# Shaping a minibinder for ADP-ribose pyrophosphatase

A loop phenylalanine, followed by two prolines, is the most distinctive residue of this site on the target, an ADP-ribose pyrophosphatase from Bacillota. Nearby lie more aromatic rings and a highly charged helix. The binder has 63 residues, forming two helices joined by a long loop. All structures and outcomes here are computed, and none is measured in a lab.

Target sequence: MDREQLSLCFLKKGNTFLLINRNFPPFMGQWNAVGGHKLSSETIEECAIREIYEETNISVQKVELIATFTWNYDDGLGFIFISDLDEKIQTSEFPKQTKEGILDFKSIEWIEHPKNTGIIDDIKLFLIDIYQKKIKNVHYHLTYDRNRLIKAEIKDGLCIK

Starting binder: MPMSFEKFLRMLADIIDQYERAKRNPYHGDPEYEGDPFALPADPDEYIRKAERLAELYREQNR

In silico complex, binder last:
């Protein structure tokens, strides 16, 4: 049986990222990346594009794989993508309520603020690494205690199997 | 490339399989369960929405 795979998708416009605060657990009330689990009949890249459309109504043509991640409580594999949003997308139309949750563009300054507890810990870590530190082609192993991220270990190279 | 109709139908079947797996989720107060701390009971409405959004995507790609 193939390993469960999921996509996280960072949708960038300038120095802002389109995040979602989902109406459903887990992490209700916190800002998260767009994404979700891969279906058997699609590639992980197709999954990313599908999840973006499903959650935002935005059609993107391509996504760039930046990193992969694993976590301590099961055998899944996560894929972190970035996509630059079309200039036609107007940030002034946000925040926007959808059936999936609230969409809003959040600036890197808001994301990285030391006192910010409104963004999920791993999303904050990833965005700071990718945007500010220009980290690319790495694998993260995340250690959770209950629902709290307590450690992230980084290694060079993507894990794609 | 746009999703073919056959692939769309296959992916609908994948959603059925995903729901059937979720229904067998062991996170239901079993004292020996040490799995995904974020696991939740399967909700049919979640999968209905997935199917609806997949259909919208198919139509968007094939306009």

Each mutant is compared with the parent sequence, meaning the best design so far. Substitutions are always in the binder.

## Mutant 1

Is R21N + F38L predicted to make this binder stickier to the target?

Result: No, less sticky. Binder R21, in helix 1, forms a salt bridge with target E4, while F38 in the binder loop rests against target F27, Y73, Y144 and N147. Neither replacement finds a lasting partner, and the binder shifts. Losing the charge, the ring or both could be responsible.

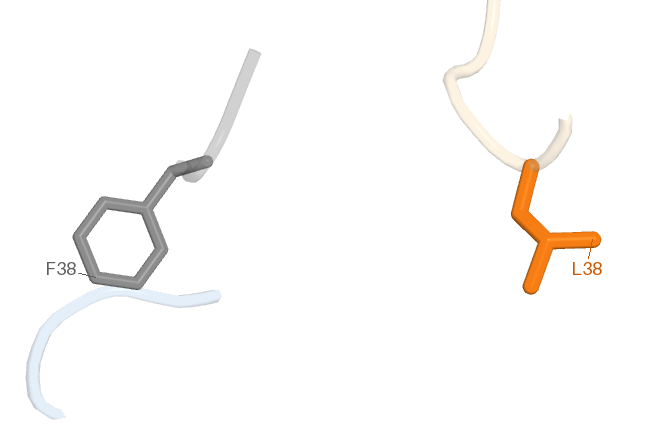
F38L is shown with the old binder laid onto the new pose, the old side chain gray and the new one orange; target residues, blue in close-ups, are too distant to appear. Only one of the repeated predictions is pictured each time, with dashes for its possible hydrogen bonds; some don't hold up in repeat predictions, and the text doesn't count them.

## Mutant 2

Can Q18Y + D36L be expected to out-bind the parent sequence?

Result: No, it falls far short. In the parent, Q18 of helix 1 touches target L39, and loop residue D36 lies against target Y73, near the like-charged target D74. The mutant cannot be placed reliably, so contacts do not reveal which substitution hurts.

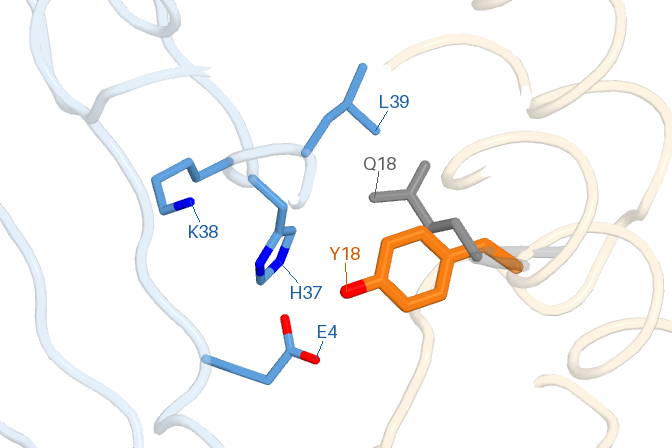
Q18Y is laid onto the parent's pose beside target E4, H37, K38 and L39.

## Mutant 3

Is the predicted effect of R53V on affinity positive, negative, or null?

Result: Negative. Binder R53, in helix 2, hydrogen-bonds to target N57 and to the backbone of target Y53 and E54. Valine's short side chain cannot make such bonds, which probably explains why the binder settles differently, with V53 against target N21.

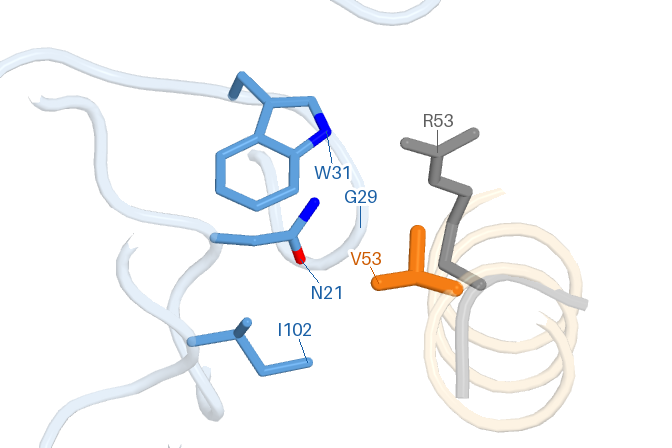
R53V appears near target N21, G29, W31 and I102, with the old binder laid onto the new pose.

## Mutant 4

Does E60M make the modelled binder stickier?

Result: No, about equally sticky. Both glutamate and methionine at this helix 2 position lean on target Y53, suggesting that the charge is dispensable. Binder K50 also loses its salt bridge to target E51 and its closeness to target R50, and binder R53 loses a backbone bond to target E54.

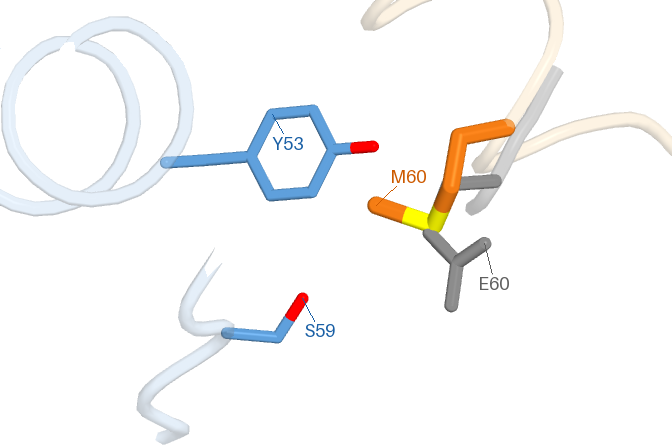
E60M is shown with target Y53 and S59.

## Mutant 5

Can D14E + D36I out-bind the parent sequence in the prediction?

Result: No, it falls far short. Binder D14, in helix 1, hydrogen-bonds to the backbone of target S40 and S41 and to the S41 side chain. Glutamate may be too long for that arrangement, but the mutant has no dependable pose and the loop substitution could also be at fault.

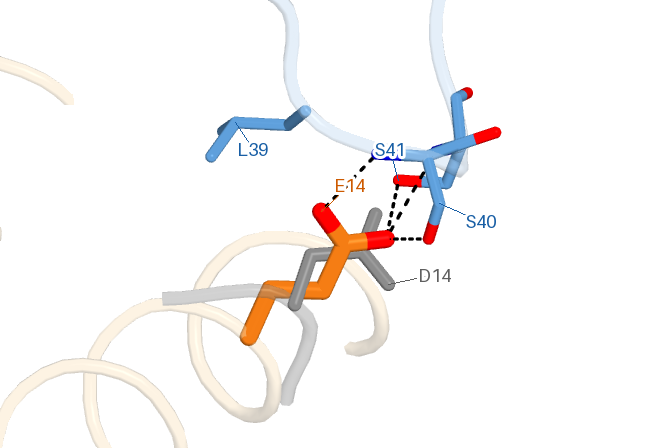
D14E is shown with target L39, S40 and S41.

## Mutant 6

Is the computed effect of D14W + K50H on affinity positive, negative, or null?

Result: Strongly negative. Tryptophan removes the carboxylate that holds the target's serine loop, and histidine replaces the helix 2 lysine that pairs with target E51. Either loss could matter, and no convincing complex emerges to tell them apart.

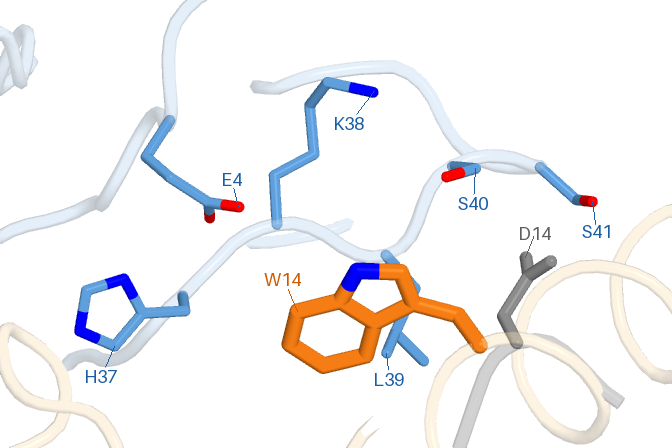
D14W is laid onto the parent's pose near target H37, K38, L39, S40 and S41.

## Mutant 7

Is K7E + K50Y expected to make the binder stickier?

Result: No, far less sticky. Binder K7, in helix 1, forms a salt bridge with target E46, as binder K50 does with target E51. Both positive charges go, and the new glutamate may repel target E46, though the mutant's placement is too uncertain to confirm this.

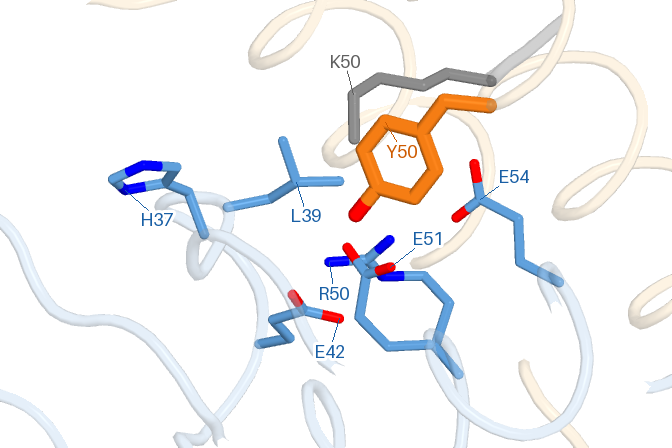
K50Y is laid onto the parent's pose near target H37, L39, E42, R50, E51 and E54.

## Mutant 8

Can K50N alone be expected to out-bind the parent sequence?

Result: No, it falls far short. Although binder K50 sits near the positive target R50, exchanging it for a short, neutral amide leaves no trustworthy pose. A long, positive side chain seems to suit the neighbouring target glutamates. The bridge to target E51 may be only part of the reason, since mutant 4 loses it without penalty.

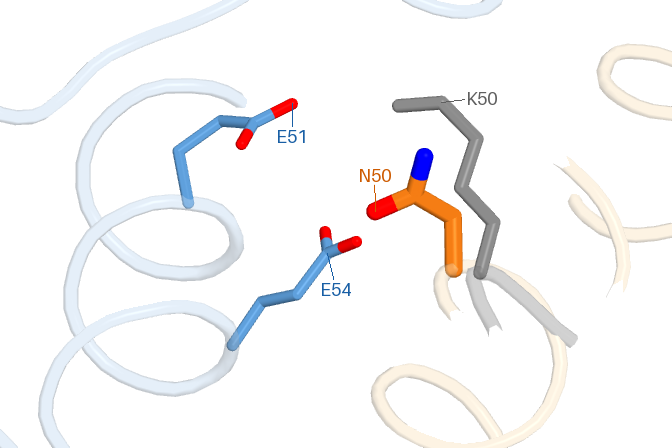
K50N is laid onto the parent's pose beside target E51 and E54.

## Mutant 9

Is the predicted effect of L54Q on affinity positive, negative, or null?

Result: Strongly negative. Binder L54, in helix 2, only grazes target R50, so its contacts do not explain why the mutant lacks a clear placement. The leucine may instead support the binder's own fold.

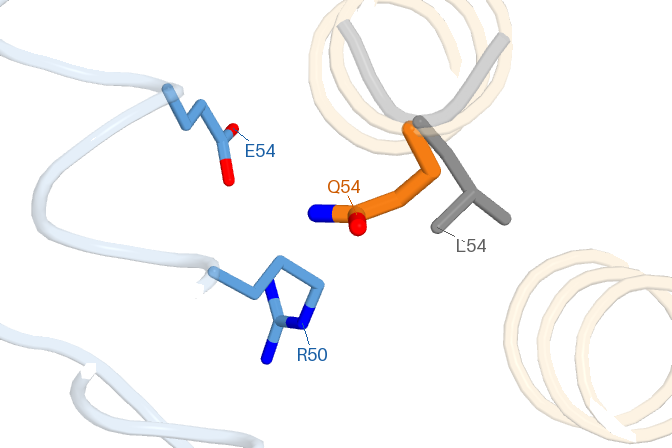
L54Q is laid onto the parent's pose beside target R50 and E54.

## Mutant 10

Does D14I + D36Y make the binder stickier in the prediction?

Result: No, far less sticky. Isoleucine cannot reproduce the hydrogen bonds from binder D14 to target S40 and S41, and the pose becomes uncertain. Every D14 replacement so far fares badly, but each comes with a second substitution, so the evidence is only suggestive.

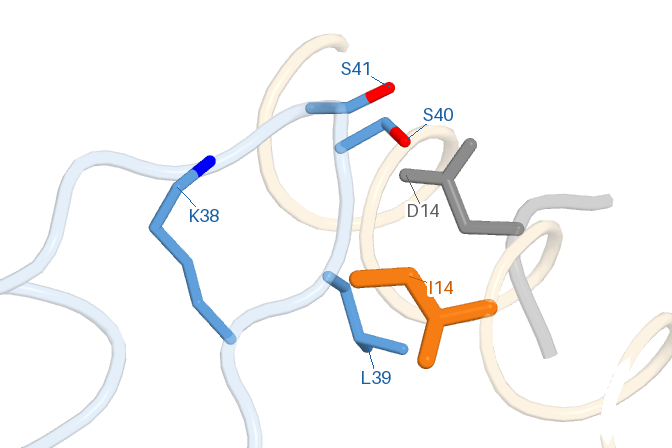
D14I is laid onto the parent's pose near target K38, L39, S40 and S41.

## Mutant 11

Is Q18E + P37Q predicted to out-bind the parent sequence?

Result: No, it falls far short. Binder Q18 touches target L39, and binder P37 sits against target Y73 and R146. A charge beside leucine or a loop loosened by losing proline could each be costly, but there is no reliable pose to check.

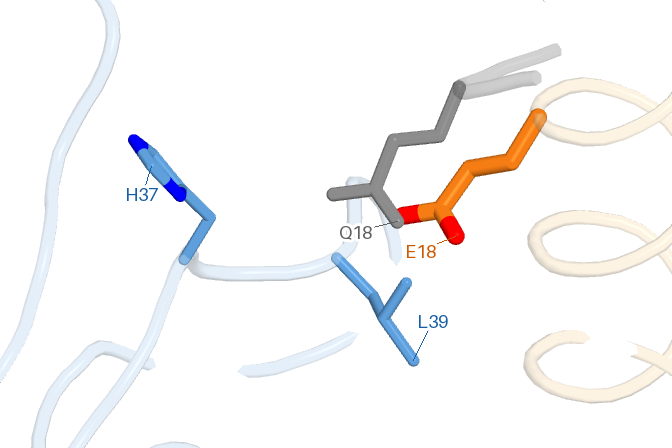
Q18E is shown with target H37 and L39.

## Mutant 12

Is the modelled effect of L40Y on affinity positive, negative, or null?

Result: Null. This loop position trades target P25 and P26 for target H37. Binder D36 gains a hydrogen bond to target W71 and binder P37 reaches target F27 and Y144, while binder F38 leaves target N147. New contacts do not necessarily make a better design.

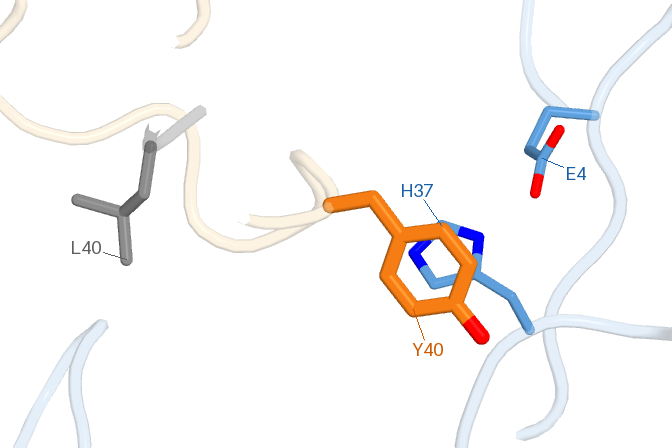
L40Y appears near target E4 and H37, with the old binder laid onto the new pose.

## Mutant 13

Is R53L predicted to make the binder stickier?

Result: No, far less sticky. Like valine, leucine cannot supply arginine's hydrogen bonds to target N57 and the nearby backbone, and this time no credible pose remains. Hydrophobic bulk appears to be a poor replacement for a polar tip here.

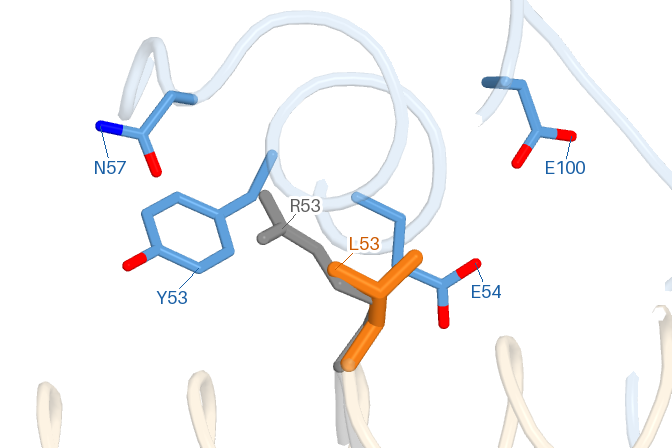
R53L is shown with target Y53, E54, N57 and E100.

## Mutant 14

Can R49N be expected to out-bind the parent sequence?

Result: Yes, it can. Binder R49, in helix 2, lies against target F24, whereas asparagine hydrogen-bonds to target K99. Removing a positive charge near that lysine may help. The binder loop also rearranges, but its gains match those of mutant 12, which only ties. R49N is carried forward.

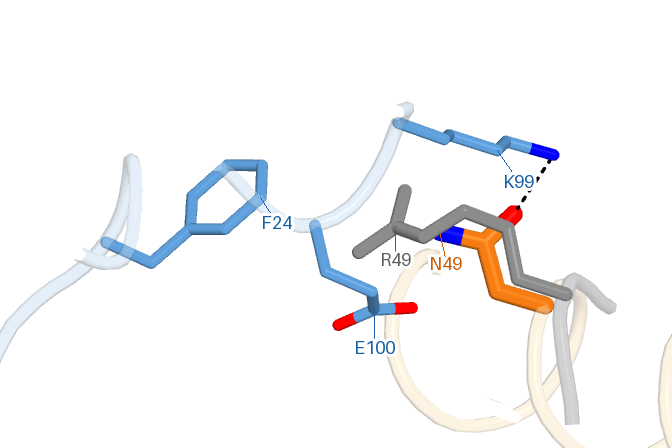
R49N is shown with target F24, K99 and E100.

## Mutant 15

Is the computed effect of E46Y + R53K on affinity positive, negative, or null?

Result: Positive. Binder E46, in helix 2, touches target F24 but lies near the like-charged target E100. Tyrosine keeps the contact without that repulsion, and binder P41, D43 and D45 also gather around target F24. Binder K53 retains arginine's contact with target E54 and hydrogen bond to target N57, losing the backbone bond. The credit cannot be divided, and both substitutions join the parent sequence.

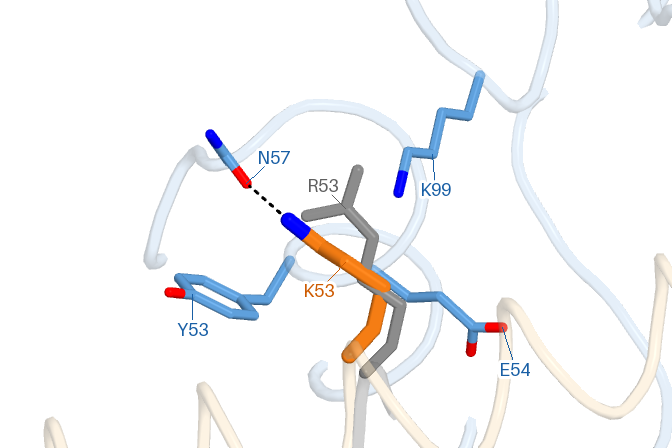
R53K is shown with target Y53, E54, N57 and K99.

## Mutant 16

Does D36N + N49R make the modelled binder stickier?

Result: No, about equally sticky. Binder N36 sheds both the hydrogen bond to target W71 and the repulsion from target D74. Binder N49 by now only brushes the target; arginine returns to target F24 as binder P41, D43 and D45 leave it. New contacts with target K38, Y73 and R146 may offset the losses. The parent stays unchanged.

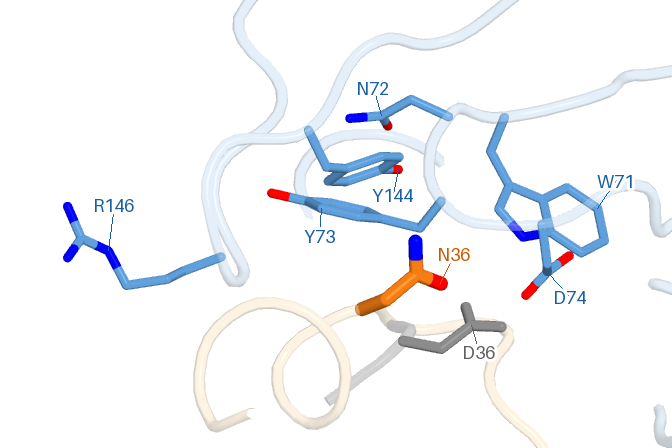
D36N is shown with target W71, Y73, D74, Y144 and R146.

## Mutant 17

Can K53T out-bind the parent sequence in the prediction?

Result: No, it falls short. Threonine still touches target E54 but loses the hydrogen bond to target N57. Polarity alone seems insufficient: the position probably needs the reach, and perhaps the charge, of lysine or arginine.

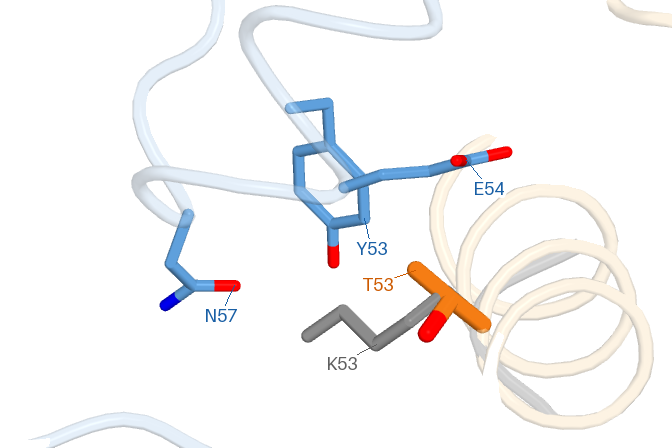
K53T is shown with target Y53, E54 and N57.

## Mutant 18

Is the predicted effect of L57Y on affinity positive, negative, or null?

Result: Null. Either side chain at this helix 2 position rests on target R50 and Y53, so there appears to be room for a ring. Binder E60 gains contact with target Y53, while binder P41, D43 and D45 withdraw from target F24. Leucine stays.

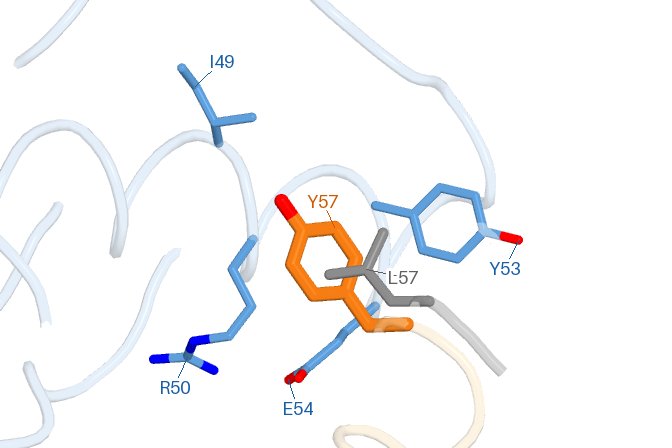
L57Y is shown with target I49, R50, Y53 and E54.

## What this target wants from a binder

The best design is mutant 15, which carries E46Y + R49N + R53K. It is predicted to bind far better than the starting binder, and its interface is modelled with confidence.

Final binder: MPMSFEKFLRMLADIIDQYERAKRNPYHGDPEYEGDPFALPADPDYYINKAEKLAELYREQNR

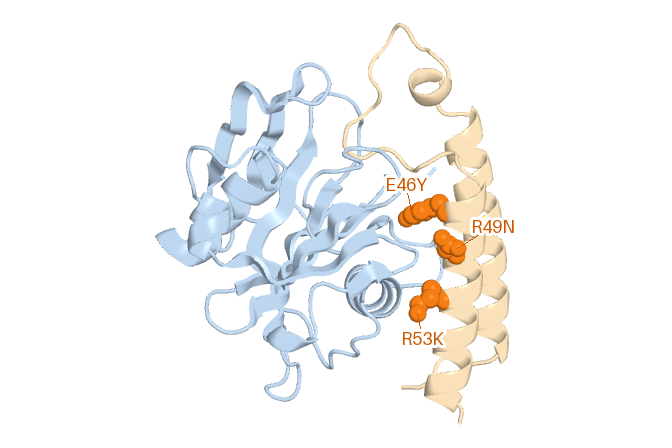
The whole final complex shows the target in pale blue and the binder in pale orange, with side chains that differ from the start as orange spheres.

On helix 1, the predictions favor keeping positive K7 and R21 opposite target E46 and E4, hydrophobic M11 and I15 on target L39, and D14 at target S40 and S41. In the binder loop they favor proline at 37 and an aromatic ring at 38, which ends up among target L6, F69, W71, L142 and Y144. These preferences rest on contacts and paired substitutions, so none is individually established.

On helix 2, the predictions favor lysine at 50 and a long, positive hydrogen-bond donor at 53, facing target E51, E54 and N57, along with leucine at 54. Near target F24, K99 and E100, they favor neutral binder Y46 and N49, although Y46 is never tested alone and the advantage of N49 may depend on its neighbours.

Binder positions 40, 57 and 60 tolerate the replacements tried, without gain. The changes to avoid, as predicted, are short or hydrophobic side chains at 53, loss of the lysine at 50, and a polar residue such as glutamine at 54.